# Side-chain swaps in a minibinder against a DUF6894 protein

Target, a DUF6894 domain-containing protein from Pseudomonadota (possibly one domain of it): MPMLYFFNIIEGSVEIPDPEGTDLPSWEAAQEEAAAVVRELSREFPGRFGSRSVLEVVTGCGRRVMALPIRGHWYSLT

Starting binder, 77 residues: NEEERRRRFSQILRIIRIELLDAARRSGTNNSIVAAAVQKLFKKYGLTKRQHRIVRALAEIVLDFLRRRRRRRRRRQ

Here is the predicted structure of the unmutated complex.
């Protein structure tokens, strides 16, 4: 069943909220969308987002279901 | 193919940056004016929801740029 997912950008006390959200059919679809957004943000705005910046994904009920680092350092540990 | 799509969107983003700067200079930098400008650009360029998220991030960067310019009046050196 599709759910509404909100993709918010968090950097310290600065928050760029997602005002509309996106209906997606599954958690896996939300993960794919979040990963794509993180890649695009880091590519288009190099150096704008610090290492602690995250893309958080929240459901319509307010539950935070994932958070991905925007710079991707977590996925480049090797 | 995906890299070409990214390059085209990057070109569109540069145009959108200029349009956001112009809108902010003309009409001010308050949230409702910026939100209206972003919505207009979303429709004008037929953006996807993912691209719309990127443009909202750009809008915040443009506002931050304008605010930094005011604070950093150059005393130079």
């Amino acid at each position: 069943m599709p759910m509404l997912y909100f993709f918010n950008i968090i950097e310290g006390s600065v928050e760029i909220p997602d005002p509309e959200g996106t209906d997606l059919p599954s958690w896996e679809a939300a993960q794919e969308e979040a990963a794509a957004v993180v890649r695009e943000l880091s590519r288009e705005f190099p150096g704008r987002f610090g290492s602690r910046s995250v893309l958080e994904v929240v459901t319509g009920c307010g539950r935070r279901v994932m958070a991905l680092p925007i710079r991707g350092h977590w996925y480049s540990l090797t | 193919n995906e890299e070409e799509r990214r390059r085209r969107f990057s070109q569109i983003l540069r145009i959108i940056r200029i349009e956001l700067l112009d809108a902010a200079r003309r009409s001010g930098t308050n949230n409702s004016i910026v939100a209206a400008a972003v919505q207009k650009l979303f429709k004008k360029y037929g953006l996807t929801k993912r691209q719309h998220r990127i443009v909202r991030a750009l809008a915040e960067i443009v506002l931050d740029f304008l605010r930094r310019r005011r604070r950093r009046r150059r005393r130079r050196q």

The target site spans a helical face (E33 to E44), strand residues including F7, I9 and I16, the acidic P17 to G21 loop, and a loop bearing F45, R48 and F49. The binder meets it mainly through helix 3, while helix 1 lies against target R43 and E44.

All structures here are modeled, so every contact and binding effect is a prediction rather than a measurement. Each trial alters the binder and is compared with the parent, the best design up to that point.

## Trial 1: R6->F

The binder with R6->F should bind less tightly than the parent. In helix 1, R6 rests against target R43 despite their shared positive charge. Phenylalanine would remove that repulsion, but the variant cannot be placed reliably on the target, so its contacts offer no explanation. R6 stays.

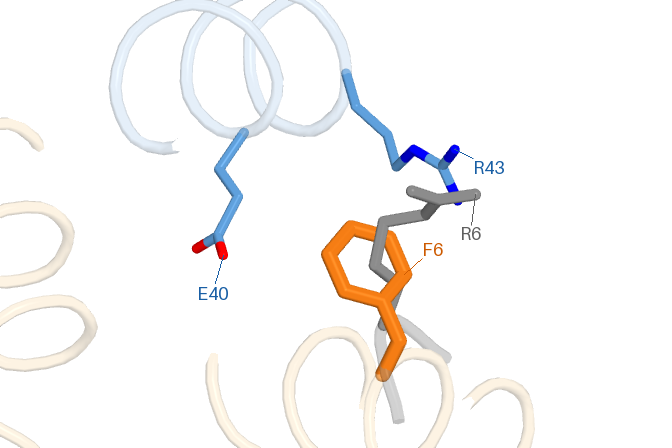
R6->F near target E40 and R43, with the old side chain gray, the new one orange and target residues blue. Dashes in these pictures mark polar contacts in a single prediction; the text goes by what most predictions agree on, which may be fewer bonds.

## Trial 2: E60->Q

The predicted effect of E60->Q on binding is strongly favorable. In helix 3, E60 simply leans on target I16, whereas Q60 hydrogen-bonds to the backbone of target I9 and I16 and lies against E15 and I16. The amide can donate hydrogen bonds and brings no negative charge to an already acidic region, which probably explains the gain. Binder N31 and K49 also reach the target backbone, while binder R53 loses a salt bridge to target D18. Q60 is carried forward.

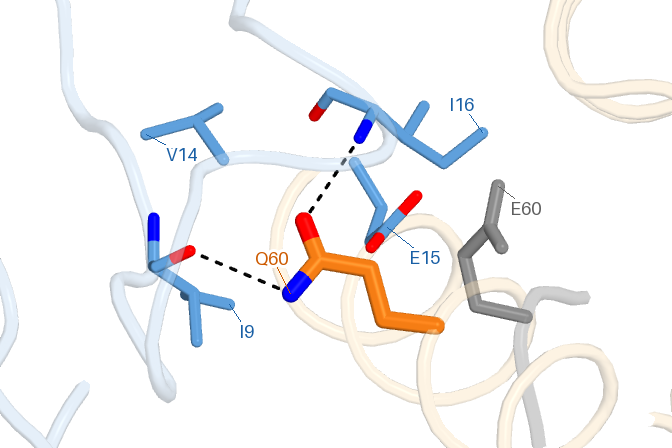
E60->Q with target I9, V14, E15 and I16.

## Trial 3: R53->V

With R53->V, predicted binding goes up. In helix 3, R53 lies against target F7 and V37, hydrogen-bonds to T22 and forms a salt bridge with E33. V53 gives up the polar bonds and only grazes target F7, I9, D18 and V37. A compact, nonpolar side chain may suit this largely hydrophobic patch better than a long, charged one. Binder H52 also gains a hydrogen bond to target E20. V53 joins the parent.

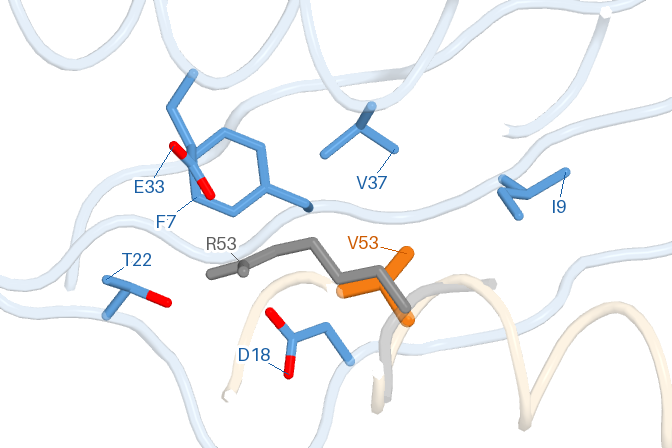
R53->V with target F7, I9, D18, T22, E33 and V37.

## Trial 4: Q39->E

Against the parent, Q39->E likely loses on predicted binding. Q39, in helix 2, just brushes target E20. Glutamate puts a negative charge beside that acid, and binder H52 and R56 lose contact with it. Repulsion is the probable cause, and Q39 is retained.

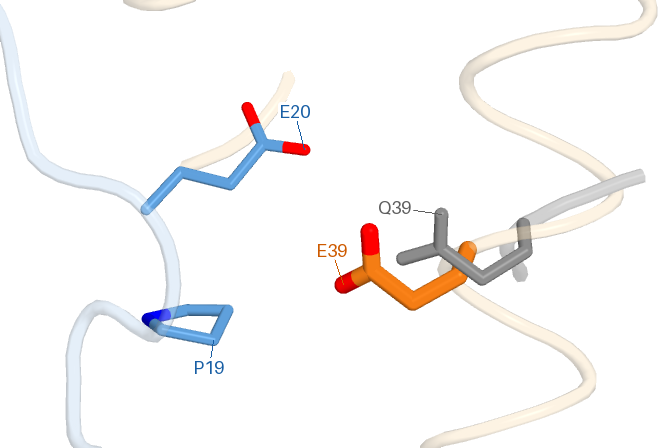
Q39->E beside target P19 and E20.

## Trial 5: L13->W

The L13->W variant is expected to bind far less tightly than the parent. L13, in helix 1, sits against target E44. With tryptophan there, no dependable binding arrangement emerges. The large ring may not fit, though no contacts are available to confirm this. L13 stays.

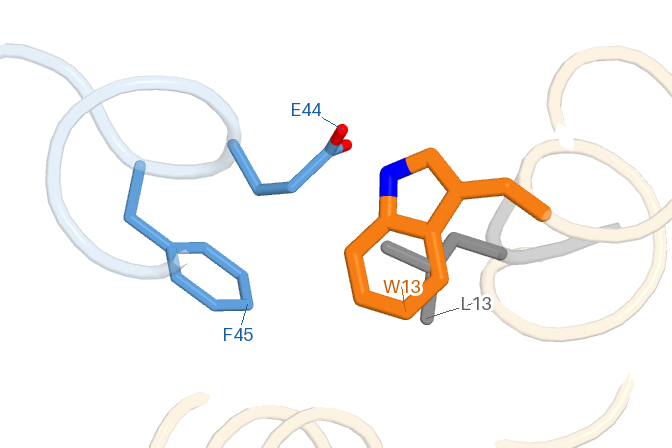
L13->W near target E44 and F45.

## Trial 6: I61->W

For I61->W, the computed effect on binding is unfavorable. I61, in helix 3, nestles against target F45 and R48. Tryptophan keeps those partners and adds target F49, so the contacts alone do not explain the decline. A wider footprint need not mean a better fit, and I61 is retained.

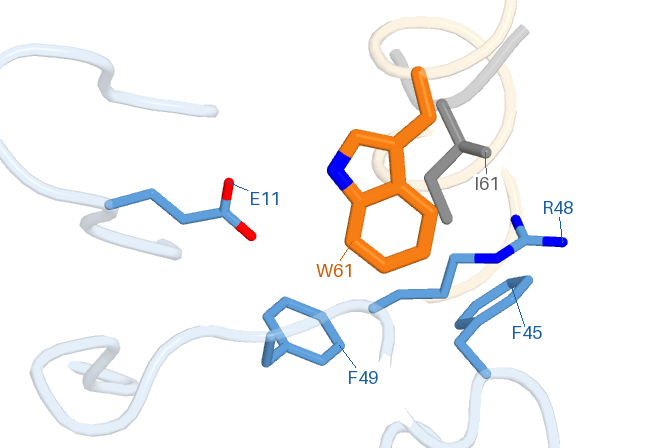
I61->W with target E11, F45, R48 and F49.

## Trial 7: S10->H and K49->Y

When S10->H and K49->Y are made together, predicted binding goes down. In helix 1, H10 preserves the serine's hydrogen bond to target E44 and adds surface contact. In helix 3, K49 hydrogen-bonds to the backbone of target G21, whereas Y49 spreads over F7, D18, G21 and T22 and bonds to D18 and the F7 backbone. Meanwhile, binder H52 lets go of target E20. Losing a positive charge by the acidic loop may matter, but the two swaps cannot be judged separately. Neither is kept.

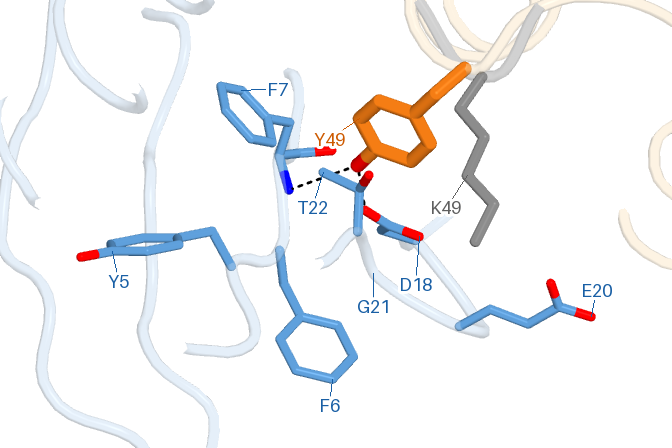
K49->Y with target Y5, F6, F7, D18, E20, G21 and T22.

## Trial 8: V53->I

Compared with the parent, V53->I is predicted to lose on binding. Isoleucine presses on target F7 and V37, which valine only skims. However, binder R56 loses its salt bridge to target E20, and binder H52 loses some contact with the same residue. The extra carbon may nudge helix 3 away from the acidic loop. V53 stays.

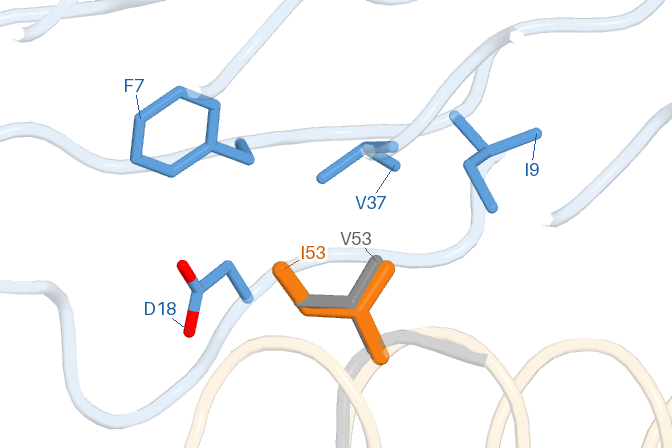
V53->I with target F7, I9, D18 and V37.

## Trial 9: V53->T and A57->R

With V53->T and A57->R, the binder is expected to hold the target much more weakly. In the parent, both small helix 3 residues lightly touch a mostly nonpolar surface, with A57 facing target I9, I16, L41, F45 and F49. The variant has no reliable modeled placement. A hydroxyl at 53 or a long, charged chain at 57 could each be poorly accommodated, and this trial does not distinguish them. Both are dropped.

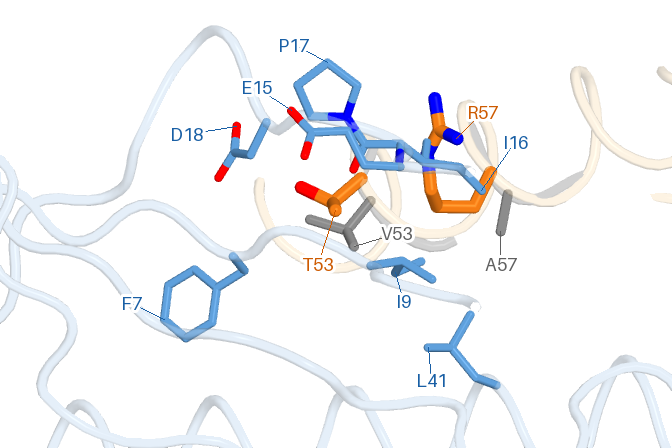
V53->T and A57->R, laid onto the parent's pose, with target F7, I9, E15, I16, P17, D18 and L41.

## Trial 10: R50->A

The modeled effect of R50->A on binding is strongly unfavorable. R50, in helix 3, forms a salt bridge with target E33 and rests on A36. Alanine makes only glancing contact with target E33 and V37, and binder H52 and R56 lose contact area with target E20. The missing charge pair is the likely cause. R50 is retained.

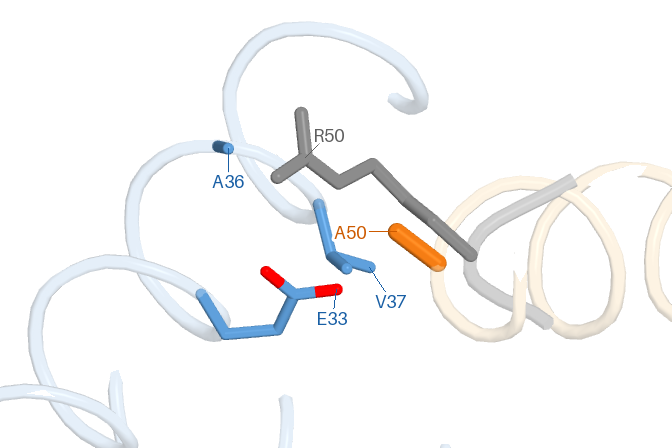
R50->A with target E33, A36 and V37.

## Trial 11: R50->H

If R50->H is made, predicted binding falls sharply. Histidine hydrogen-bonds to target E33 and E40 and lies along A36 and V37, but it is shorter than arginine and usually uncharged, and the salt bridge disappears. Together with the alanine result, this suggests that the position needs a long, positive side chain, for which hydrogen bonds are no substitute. R50 stays.

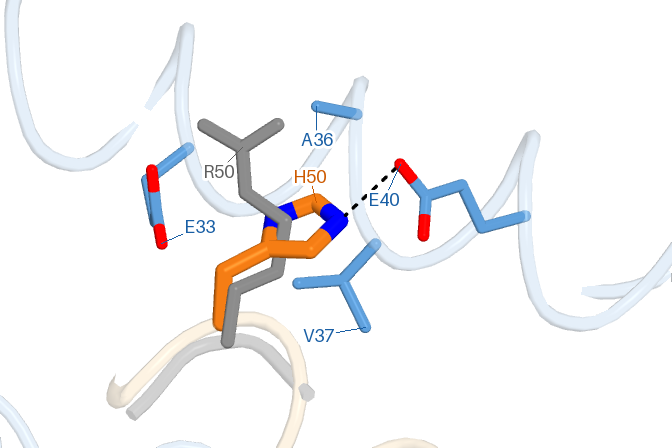
R50->H with target E33, A36, V37 and E40.

## Trial 12: R14->K and H52->K

Against the parent, the pair R14->K and H52->K likely wins on predicted binding. Position 14, in helix 1, makes no lasting target contact with either side chain. In helix 3, K52 turns the histidine's hydrogen bond with target E20 into a salt bridge, and binder K49 gains one to E20 as well. Added positive charge at the acidic loop is a plausible explanation, although neither swap is tested alone. Both are carried forward.

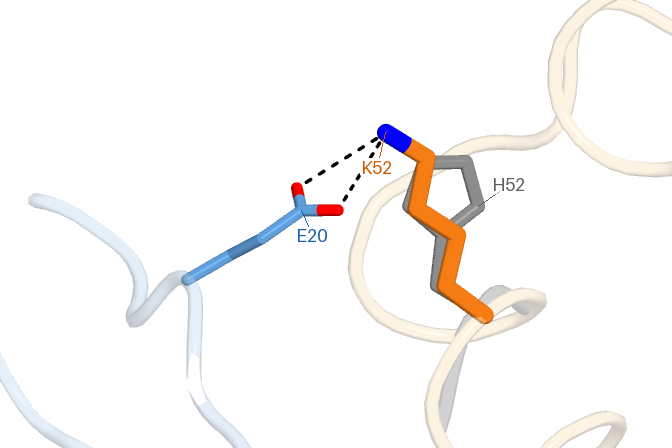
H52->K beside target E20.

## Trial 13: R69->E and R73->A

The binder with R69->E and R73->A should bind about as tightly as the parent. Position 69, in helix 3, and position 73, in the tail beyond it, stay clear of the target before and after. Charge here seems to matter little, and the parent is unchanged.

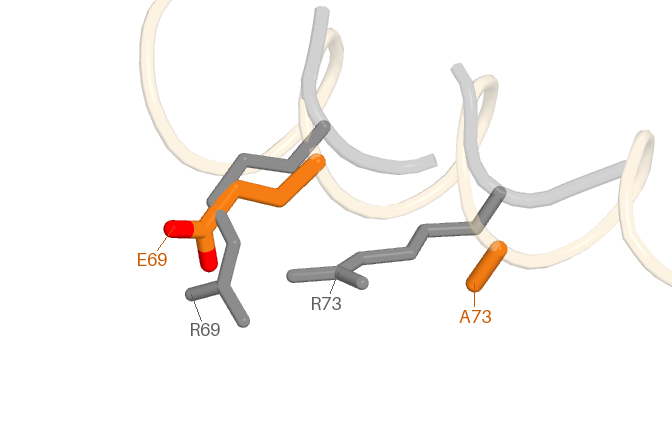
R69->E and R73->A, with no target residue close enough to draw.

## Trial 14: L58->Y

For L58->Y, the predicted effect on binding is markedly unfavorable. Leucine and tyrosine both rest against target F45 from helix 3, and no contact loss accounts for the drop. The larger, more polar ring may fit this hydrophobic spot poorly. L58 is retained.

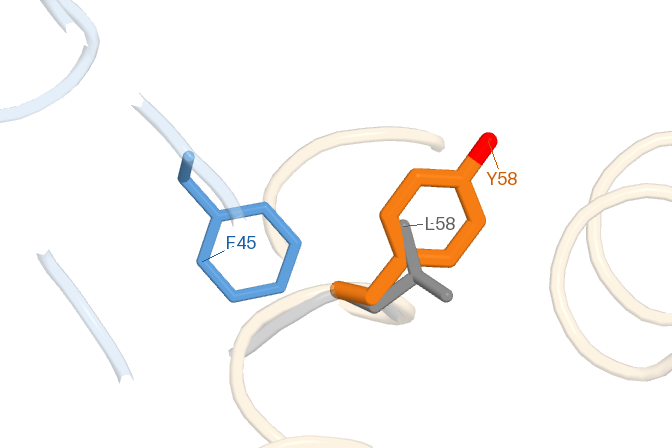
L58->Y against target F45.

## Trial 15: R74->A

With R74->A, predicted binding stays about level. Neither side chain engages the target from this position in the tail, consistent with the indifference at 69 and 73. The swap is not adopted.

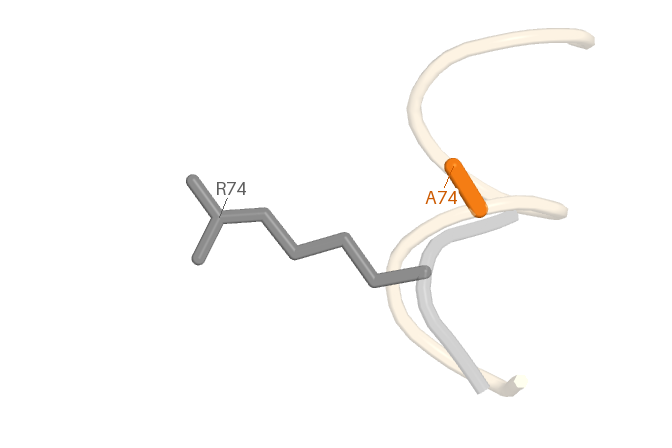
R74->A, with no target residue within drawing range.

## Trial 16: F42->A

Relative to the parent, F42->A is expected to lose on binding. F42, in helix 2, only grazes target E20. Alanine makes no persistent target contact, and binder K52 no longer lies against E20. The ring may help hold neighboring binder side chains in position at the acidic loop. F42 stays.

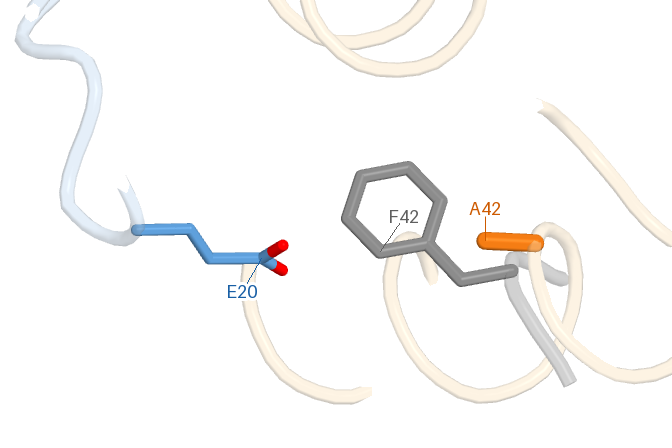
F42->A near target E20.

## Trial 17: T48->S

The T48->S variant should bind about as well as the parent. This position, in the loop just before helix 3, has no stable target contact with either residue. Serine keeps the hydroxyl, and the lost methyl appears unimportant. The parent stands.

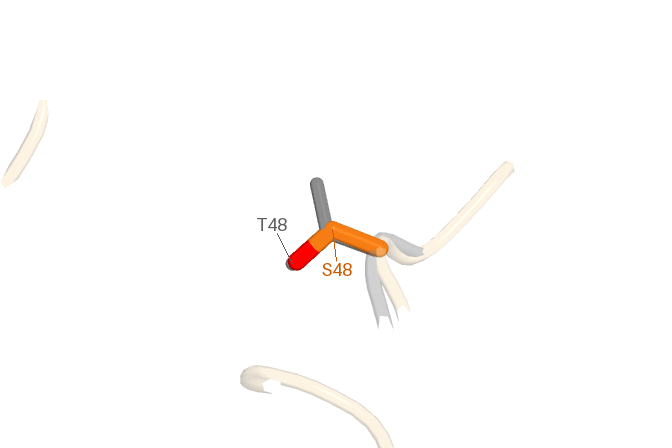
T48->S, with no target residue near enough to show.

## Trial 18: F65->K

The computed effect of F65->K on binding is roughly neutral. Neither phenylalanine nor lysine holds a target contact from this part of helix 3. Binder K49 gains contact with target T22, without evident benefit. The swap is not carried forward.

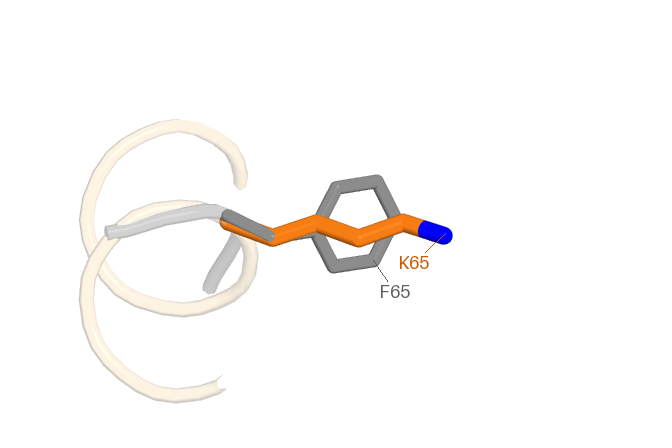
F65->K, with no target residue close enough to draw.

## The resulting design

Best design overall: NEEERRRRFSQILKIIRIELLDAARRSGTNNSIVAAAVQKLFKKYGLTKRQKVIVRALAQIVLDFLRRRRRRRRRRQ

This design, from trial 12, carries R14->K, H52->K, R53->V and E60->Q. It is predicted to bind far better than the starting binder, and its interface is modeled with confidence. Here Q60 lies against target V14 and I16, and the backbone hydrogen bonds seen in trial 2 are no longer evident.

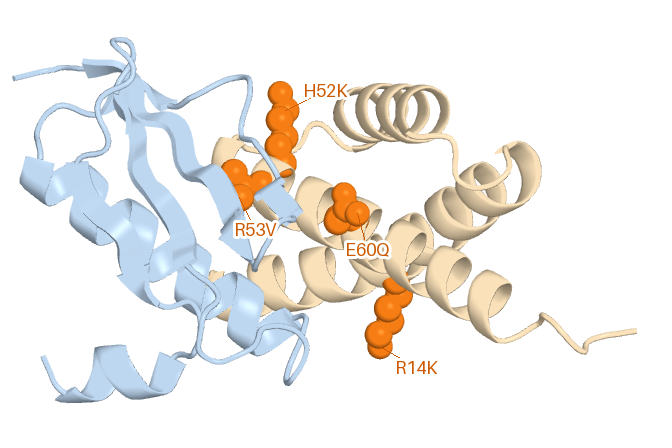
The whole final complex, with the target pale blue, the binder pale orange and side chains that differ from the start as orange spheres.

## What this target wants from a binder

The predictions favor a helix that presents modest nonpolar side chains flanked by positive charges. Binder I54, L58 and I61, joined by L13 from helix 1, cover target F45 and its neighbors. Aromatic replacements at 13, 58 and 61 all weaken predicted binding. Valine is preferred to arginine or isoleucine at 53, next to the small A57, and neutral glutamine is preferred to glutamate at 60.

Among the charged contacts, the models favor arginine at binder position 50, paired with target E33. Binder K49, K52 and R56 meet the acidic loop at target D18 and E20, with binder F42 possibly in support. Binder D64 pairs with target R48 and binder S10 bonds to target E44, though neither is tested alone. Arginine also outperforms phenylalanine at binder position 6.

The predictions argue against acids at binder positions 39 and 60, against removing the charge at 50, and against adding bulk merely to gain contacts. The swaps tried at 48, 65, 69, 73 and 74, away from the interface, make little predicted difference.